Editing a minibinder against small ribosomal subunit protein bS20

The starting design is an 89-residue helical minibinder that rests its first and fourth helices against small ribosomal subunit protein bS20 from a Candidatus Dojkabacteria bacterium. All structures and outcomes here come from computation, and none has been tested experimentally.

Target sequence: MPNLKTSIKDLRQSKKRREYNRARRSSLRNAEHDMRKYIREEDQAAAEKSLPRLYKVIDKAAKTGVIKIQTAARKKSRLSRKVNSLSAPDVKASKKTS

Starting binder sequence: SMDYAWYMVGIMEDALEDLAREKRSPGGVRAVARLIAAYRAALKSDSPAARRRRVRLGRRVLRTLRRVRGDPDSIVDVRDGLQQVLAAQ

Predicted starting complex, target first:
Amino acid sequence: MPNLKTSIKDLRQSKKRREYNRARRSSLRNAEHDMRKYIREEDQAAAEKSLPRLYKVIDKAAKTGVIKIQTAARKKSRLSRKVNSLSAPDVKASKKTS
Amino acid sequence: SMDYAWYMVGIMEDALEDLAREKRSPGGVRAVARLIAAYRAALKSDSPAARRRRVRLGRRVLRTLRRVRGDPDSIVDVRDGLQQVLAAQ
Repeated sequence: MPNLKTSIKDLRQSKKRREYNRARRSSLRNAEHDMRKYIREEDQAAAEKSLPRLYKVIDKAAKTGVIKIQTAARKKSRLSRKVNSLSAPDVKASKKTS
Repeated sequence: SMDYAWYMVGIMEDALEDLAREKRSPGGVRAVARLIAAYRAALKSDSPAARRRRVRLGRRVLRTLRRVRGDPDSIVDVRDGLQQVLAAQ
């Protein structure tokens, strides 16, 4: 008579999935918080050093279905633009367009 | 601290920009955006009055957000981000 036990297992798995997603979203927000702090402090070296790790966090969240692919793309685009704005415009223009 | 809240509000503002682009709840999104802007302005002071104003504004954001339709990722970022900020107060 596994029907009641199956229903209880389904509820526990659904709760575990929600807790996993909440933890992953919170980790993503904390990583974004740290990057925004580097950007506001104009610490270009720290921002550029941390950006690959933040991309990995964002991409993993999309790969595991925690956020949509479009959400991940928008987050990466905004962060890249903010980090690039820390560079001098003439240096950025001369290096980037090729 | 108020630095923590300042950066978390930035995440919420980006999420609100995404919700506004969707145009599923434009009036609700504008209402939440105005409340979040008032919340950010209230971060400029650490007075007890400013702290009480932030609590009231945060409760209004959470209530108003219930009416907003749109991308669940963006809605969660506003709701959970604000709840984290309020809990850290």

The site is rich in arginine and lysine. Along binder helix 1, Y4, W6, Y7, M8 and I11 lie against the target stretch from R29 to R40, while D14, E17 and D18 form salt bridges with target R78. From helix 4, D73 and V76 meet target R25, and D77 pairs with target R29 and K75. Every edit is to the binder, and the starting design is the first running best.

Variant 1. V to G at position 76 is predicted to diminish binding sharply. V76, in helix 4, packs against target R25, and the variant cannot be placed reliably. Glycine removes the side chain and loosens helices, either of which could explain this.

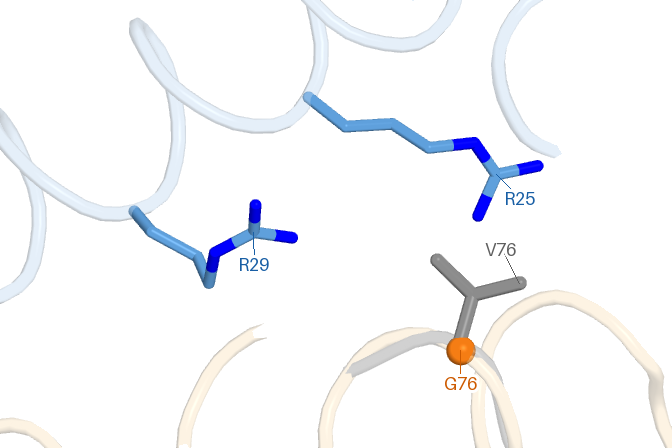
V to G at 76 (old side chain gray, new orange), overlaid on the earlier pose near target R25 and R29 (blue). The close-ups each come from a single predicted structure, whose polar contacts are dashed; some don't hold up in repeat predictions, and the text doesn't count them.

Variant 2. With I to D at position 11 and R to N at position 21, predicted affinity is much lower. In helix 1, I11 packs against target R29, E32 and R36, while R21 sits near the like charges of target R74 and R78. No dependable pose emerges. Burying an acid beside E32 may outweigh any relief from removing R21.

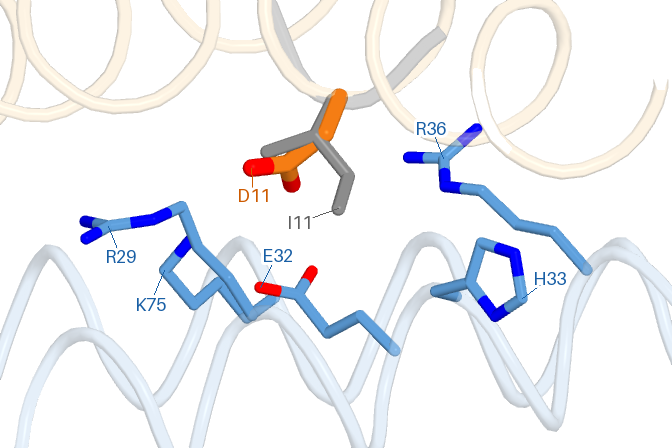
I to D at 11, overlaid on the earlier pose near target R29, E32 and R36.

Variant 3. Y to P at position 7 and D to E at position 14 are strongly disfavored by the calculation. Y7 lies across target H33, R36, K37 and R40, and D14 bridges to target R36. The variant's placement is uncertain. Proline probably distorts helix 1, though the longer acid could also contribute.

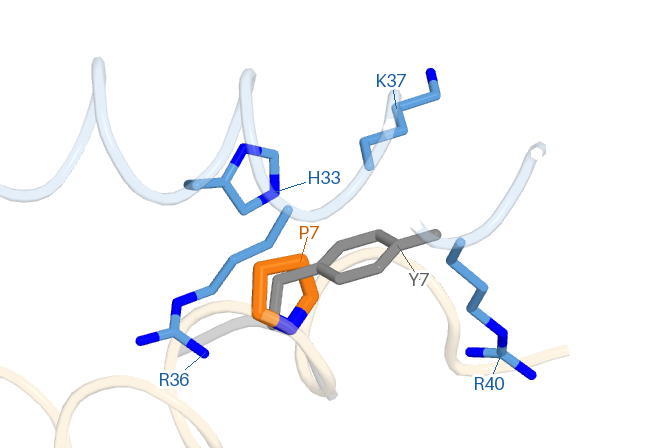
Y to P at 7, overlaid on the earlier pose near target H33, R36, K37 and R40.

Variant 4. D to W at position 3, with D to N at position 77, lowers predicted affinity steeply. D3, early in helix 1, only grazes target H33, whereas D77 bridges to target R29 and K75. No clear pose is found, plausibly because both edits remove negative charge facing a positive surface.

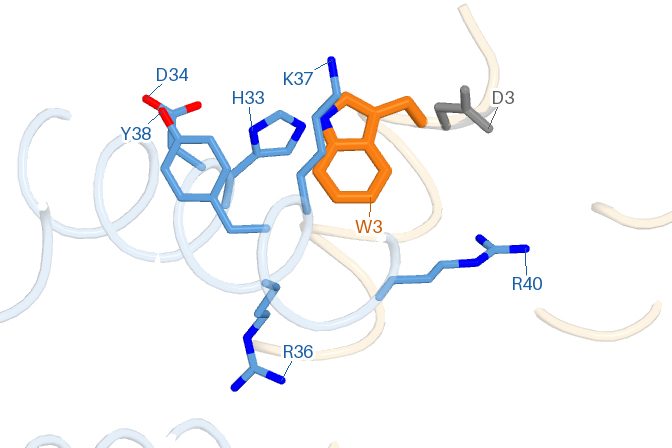
D to W at 3, overlaid on the earlier pose near target H33, K37 and R40.

Variant 5. G to E at position 10 and V to A at position 29 are predicted to boost binding. G10 hardly reaches target R36, but E10 forms a salt bridge with it and should also suit helix 1 better. Binder position 29, in helix 2, makes no lasting contact either way. Target R29 gains a bridge to D80 while losing contacts with I11 and Q84. E10 is the likelier cause, though it is not isolated. Both edits enter the running best.

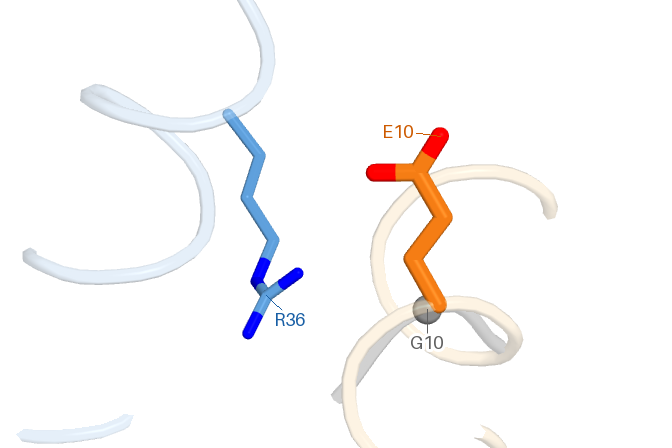
G to E at 10, with target R36.

Variant 6. For I to V at position 11 with D to A at position 14, predicted affinity is far lower. I11 packs against target E32 and R36, and D14 bridges to target R36 and R78. Shortening both side chains leaves no trustworthy pose, perhaps because the middle of helix 1 loses too much support.

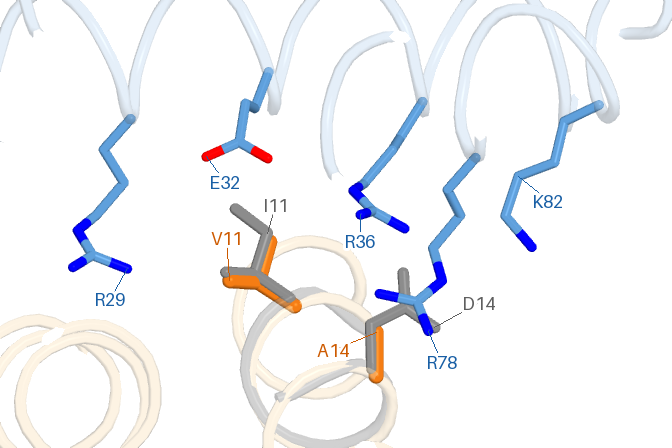
I to V at 11 and D to A at 14, overlaid on the earlier pose near target E32, R36 and R78.

Variant 7. The calculation heavily disfavors D to H at position 14 combined with D to N at position 80. D14 pairs with target R36 and R78, and D80, in helix 4, with target R29. The variant finds no settled position, which may reflect the loss of an acid from each contacting helix.

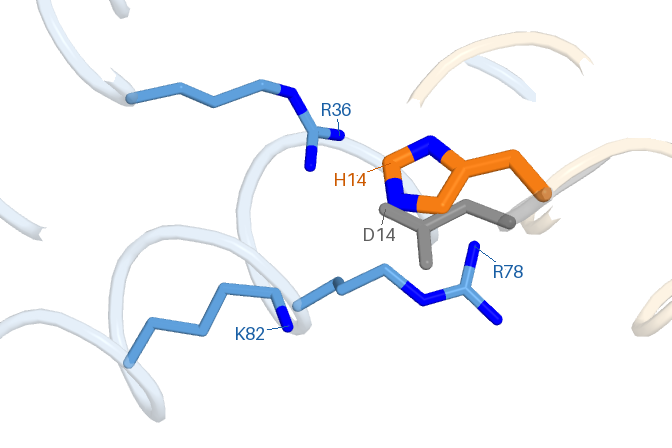
D to H at 14, overlaid on the earlier pose near target R36, R78 and K82.

Variant 8. E to L at position 10 and E to Q at position 17 are predicted to diminish binding greatly. The glutamates bridge to target R36 and R78, respectively. Without them the binder adopts another pose, with L10 against target E32 and Q17 making no consistent contact. These charges may help keep helix 1 in register.

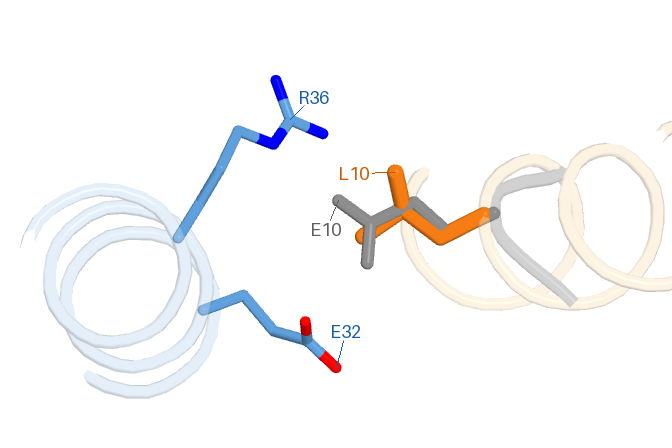
E to L at 10, with the old binder overlaid on the new pose near target E32 and R36.

Variant 9. With Y to D at position 7 and Q to A at position 84, predicted affinity is higher. Where tyrosine only packed, D7 hydrogen-bonds to target H33 and bridges to target R40, while still touching H33 and R36. D3 also bridges to that R40, as W6 leaves it. Position 84, in helix 4, gives up only a glancing contact with target R29. The gain probably comes from better charge matching, and both edits are carried forward.

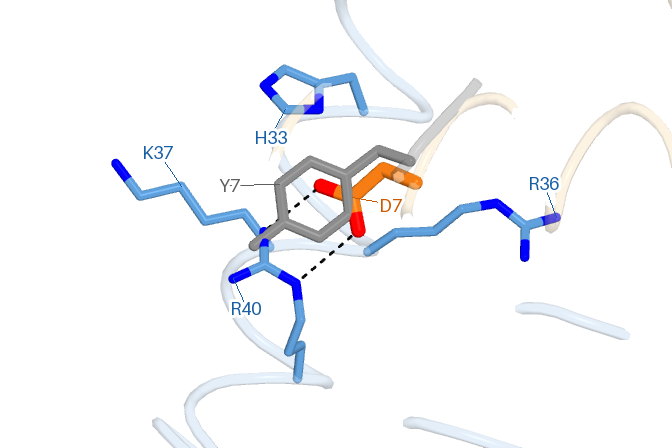
Y to D at 7, with target H33, R36, K37 and R40.

Variant 10. D to Q at position 7 and D to W at position 77 bring a large drop in predicted affinity. Q7 packs against target H33, R36 and K37 but lacks the aspartate's hydrogen bond and salt bridge. W77 trades a bridge to target K75 for packing against target R25, L28, R29 and K75. Broader contact apparently does not repay the lost charges.

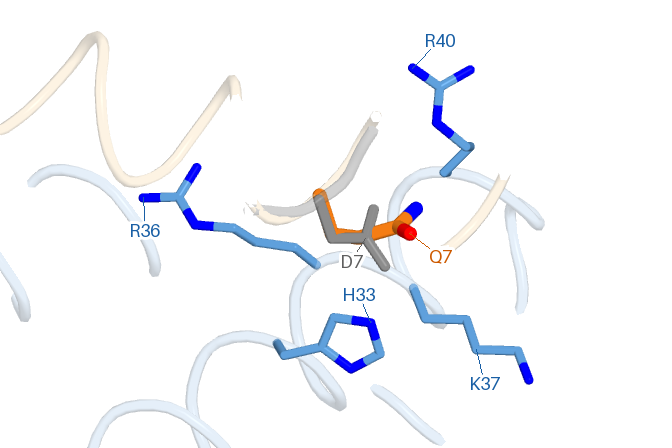
D to Q at 7, with target H33, R36, K37 and R40.

Variant 11. D to L at position 73 is strongly disfavored by the calculation. D73, in helix 4, bridges to target R25 and K68 and hydrogen-bonds to target T71 and the K68 backbone. Leucine merely rests against target V66 and I67. As this edit stands alone, the polar network appears important.

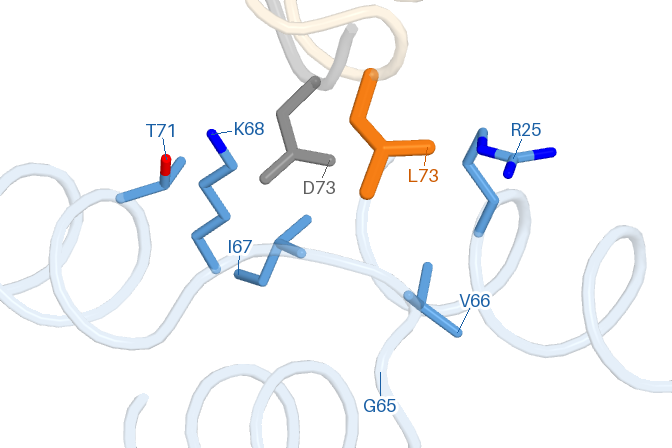
D to L at 73, with target R25, V66, I67, K68 and T71.

Variant 12. D to P at position 7 plus E to I at position 10 is predicted to diminish binding severely. The pair removes D7's links to target H33 and R40 and E10's bridge to target R36, and no credible pose results. Lost charge and a proline in the helix are both plausible causes.

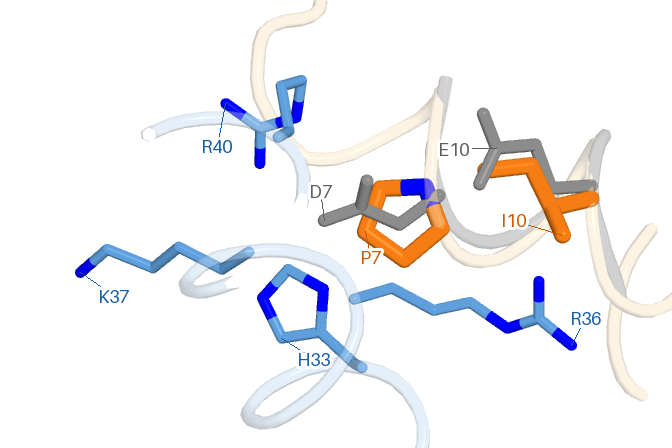
D to P at 7 and E to I at 10, overlaid on the earlier pose near target H33, R36 and R40.

Variant 13. After D to N at position 14, predicted affinity is much lower. Asparagine keeps the packing against target R78 but loses the bridge to target R36, and E10 stops packing against R36 too. The two side chains are similar in shape, so charge seems to matter here in this particular design.

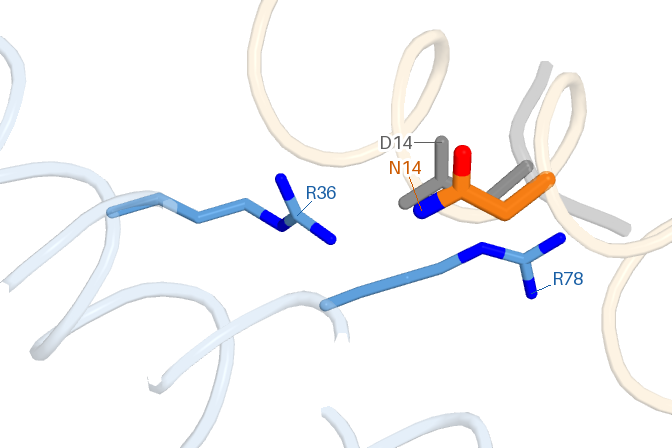
D to N at 14, with target R36 and R78.

Variant 14. M to L at position 8 is favored by the calculation. M8, in helix 1, packs against target R29 and H33, yet L8 has no persistent contact. Nearby, D3 gains a bridge to target K37 and W6 returns to target R40, while the D7 bridge to R40 and the E10 bridge to R36 lapse. The helix may seat better, but the contacts do not clearly explain the gain. L8 joins the running best.

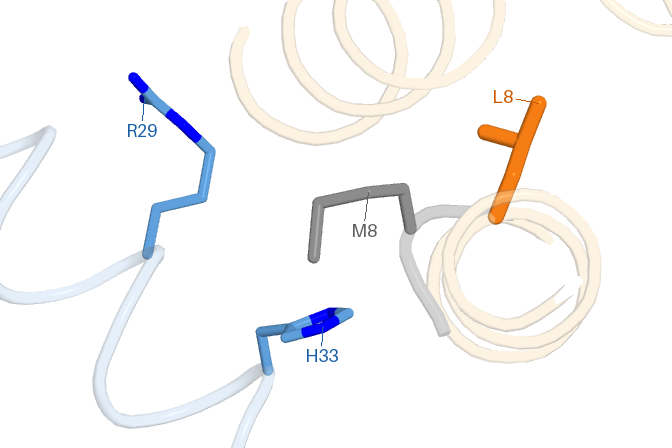
M to L at 8, with target R29 and H33.

Variant 15. E to I at position 10 with R to L at position 40 makes predicted affinity far lower. E10 now bridges to target R40, whereas isoleucine keeps only the packing against target R36. D3 also loses its bridges to target K37 and R40. Binder position 40, in helix 2, stays clear of the target, so E10 is the likelier loss, though an effect on the fold is possible.

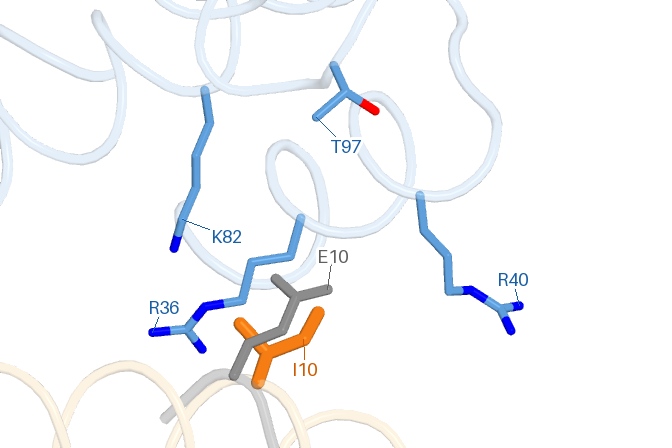
E to I at 10, with target R36 and R40.

Variant 16. Y to E at position 4 and D to A at position 14 leave predicted affinity about unchanged. At target H33, a hydrogen bond from E4 replaces the tyrosine's packing. A14 still touches target R78 but loses the backbone hydrogen bond and the bridges to target R78 and K82. Unlike in variant 13, losing D14 is tolerated, perhaps because E4 compensates or because D14 no longer holds target R36. Neither edit is kept.

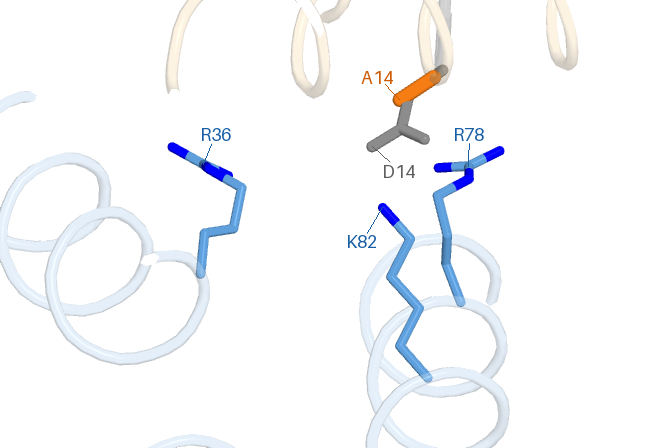
D to A at 14, with target R36, R78 and K82.

Variant 17. The calculation is roughly indifferent to D to S at position 3 with E to T at position 17. S3 loses the bridges to target K37 and R40. T17 touches target R78 without pairing charges, and D14's bridges lapse as well. The contacts do not explain why this costs so little. The running best is unchanged.

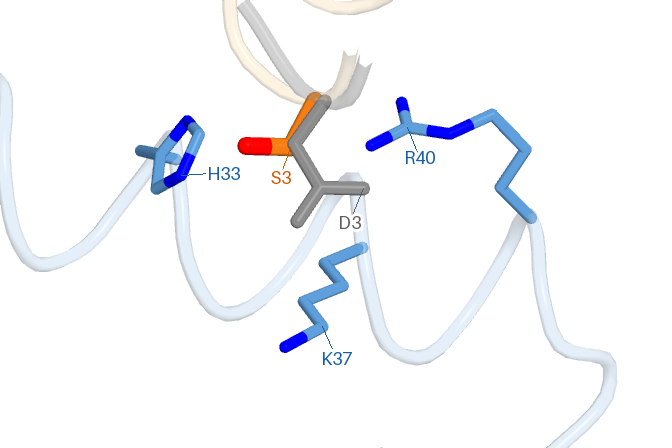
D to S at 3, with target H33, K37 and R40.

Variant 18. R to F at position 40 and D to Y at position 77 are predicted to diminish binding drastically. Binder R40 has no regular target contact, while D77 bridges to target R25 and K75. The variant cannot be positioned with confidence. Losing D77 is the more direct explanation, but the edits are not separated.

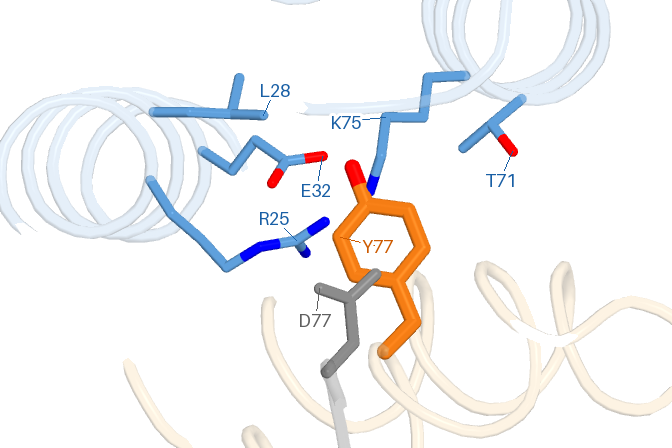
D to Y at 77, overlaid on the earlier pose near target R25, L28 and K75.

Variant 19. With E to D at position 10, predicted affinity is much lower. Aspartate still packs against target R36 but loses the bridge to target R40. D7 switches its bridge from target R36 to R40, and D3 lets go of target K37. The charge is unchanged, so glutamate's reach, or its greater preference for helices, probably matters.

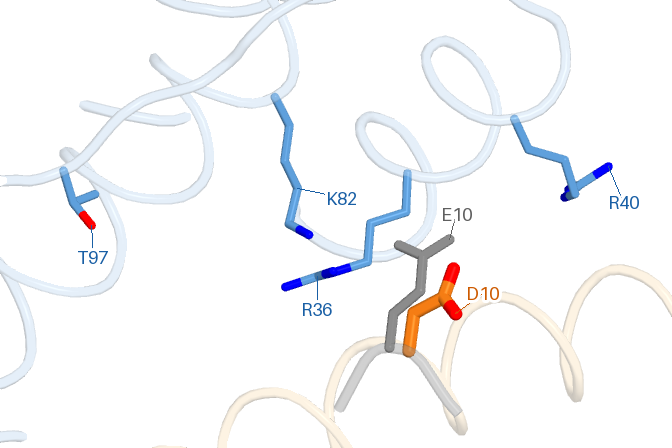
E to D at 10, with target R36 and R40.

The overall best is variant 14, which carries Y to D at 7, M to L at 8, G to E at 10, V to A at 29 and Q to A at 84. Its interface is modelled confidently, and its predicted affinity is far higher than that of the start.

Final binder sequence: SMDYAWDLVEIMEDALEDLAREKRSPGGARAVARLIAAYRAALKSDSPAARRRRVRLGRRVLRTLRRVRGDPDSIVDVRDGLQAVLAAQ

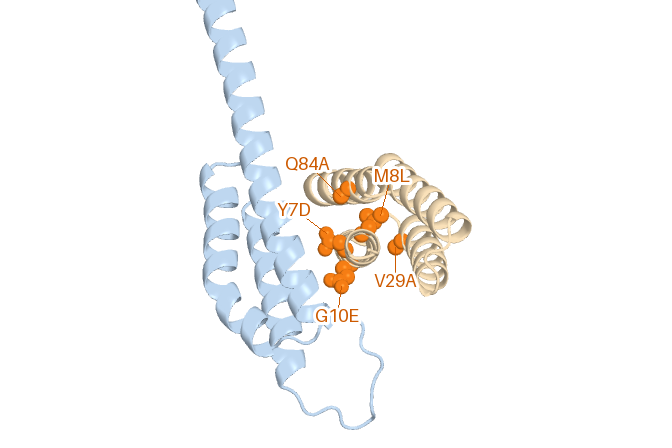
The whole final complex, with the target pale blue, the binder pale orange and the side chains that differ from the start as orange spheres.

Against this target, the predictions favor well-placed acids on binder helices 1 and 4. Single edits give the clearest support: aspartate over leucine at 73, facing target R25, K68 and T71; glutamate over aspartate at 10, facing target R36 and R40; and leucine over methionine at 8. Paired edits suggest keeping aspartate at 7, beside target H33 and R36, and at 77, between target R25 and K75. D18, D71 and D80 add further salt bridges, though none is tested alone. The value of D14 seems to depend on the surrounding design, and the acids at 3 and 17 can be replaced together at little predicted cost.

The predictions also favor retaining nonpolar packing by V76 against target R25 and, less certainly, by I11 against target R36. They argue against glycine at 76, proline within helix 1, and trading the central acids for bulky or nonpolar side chains.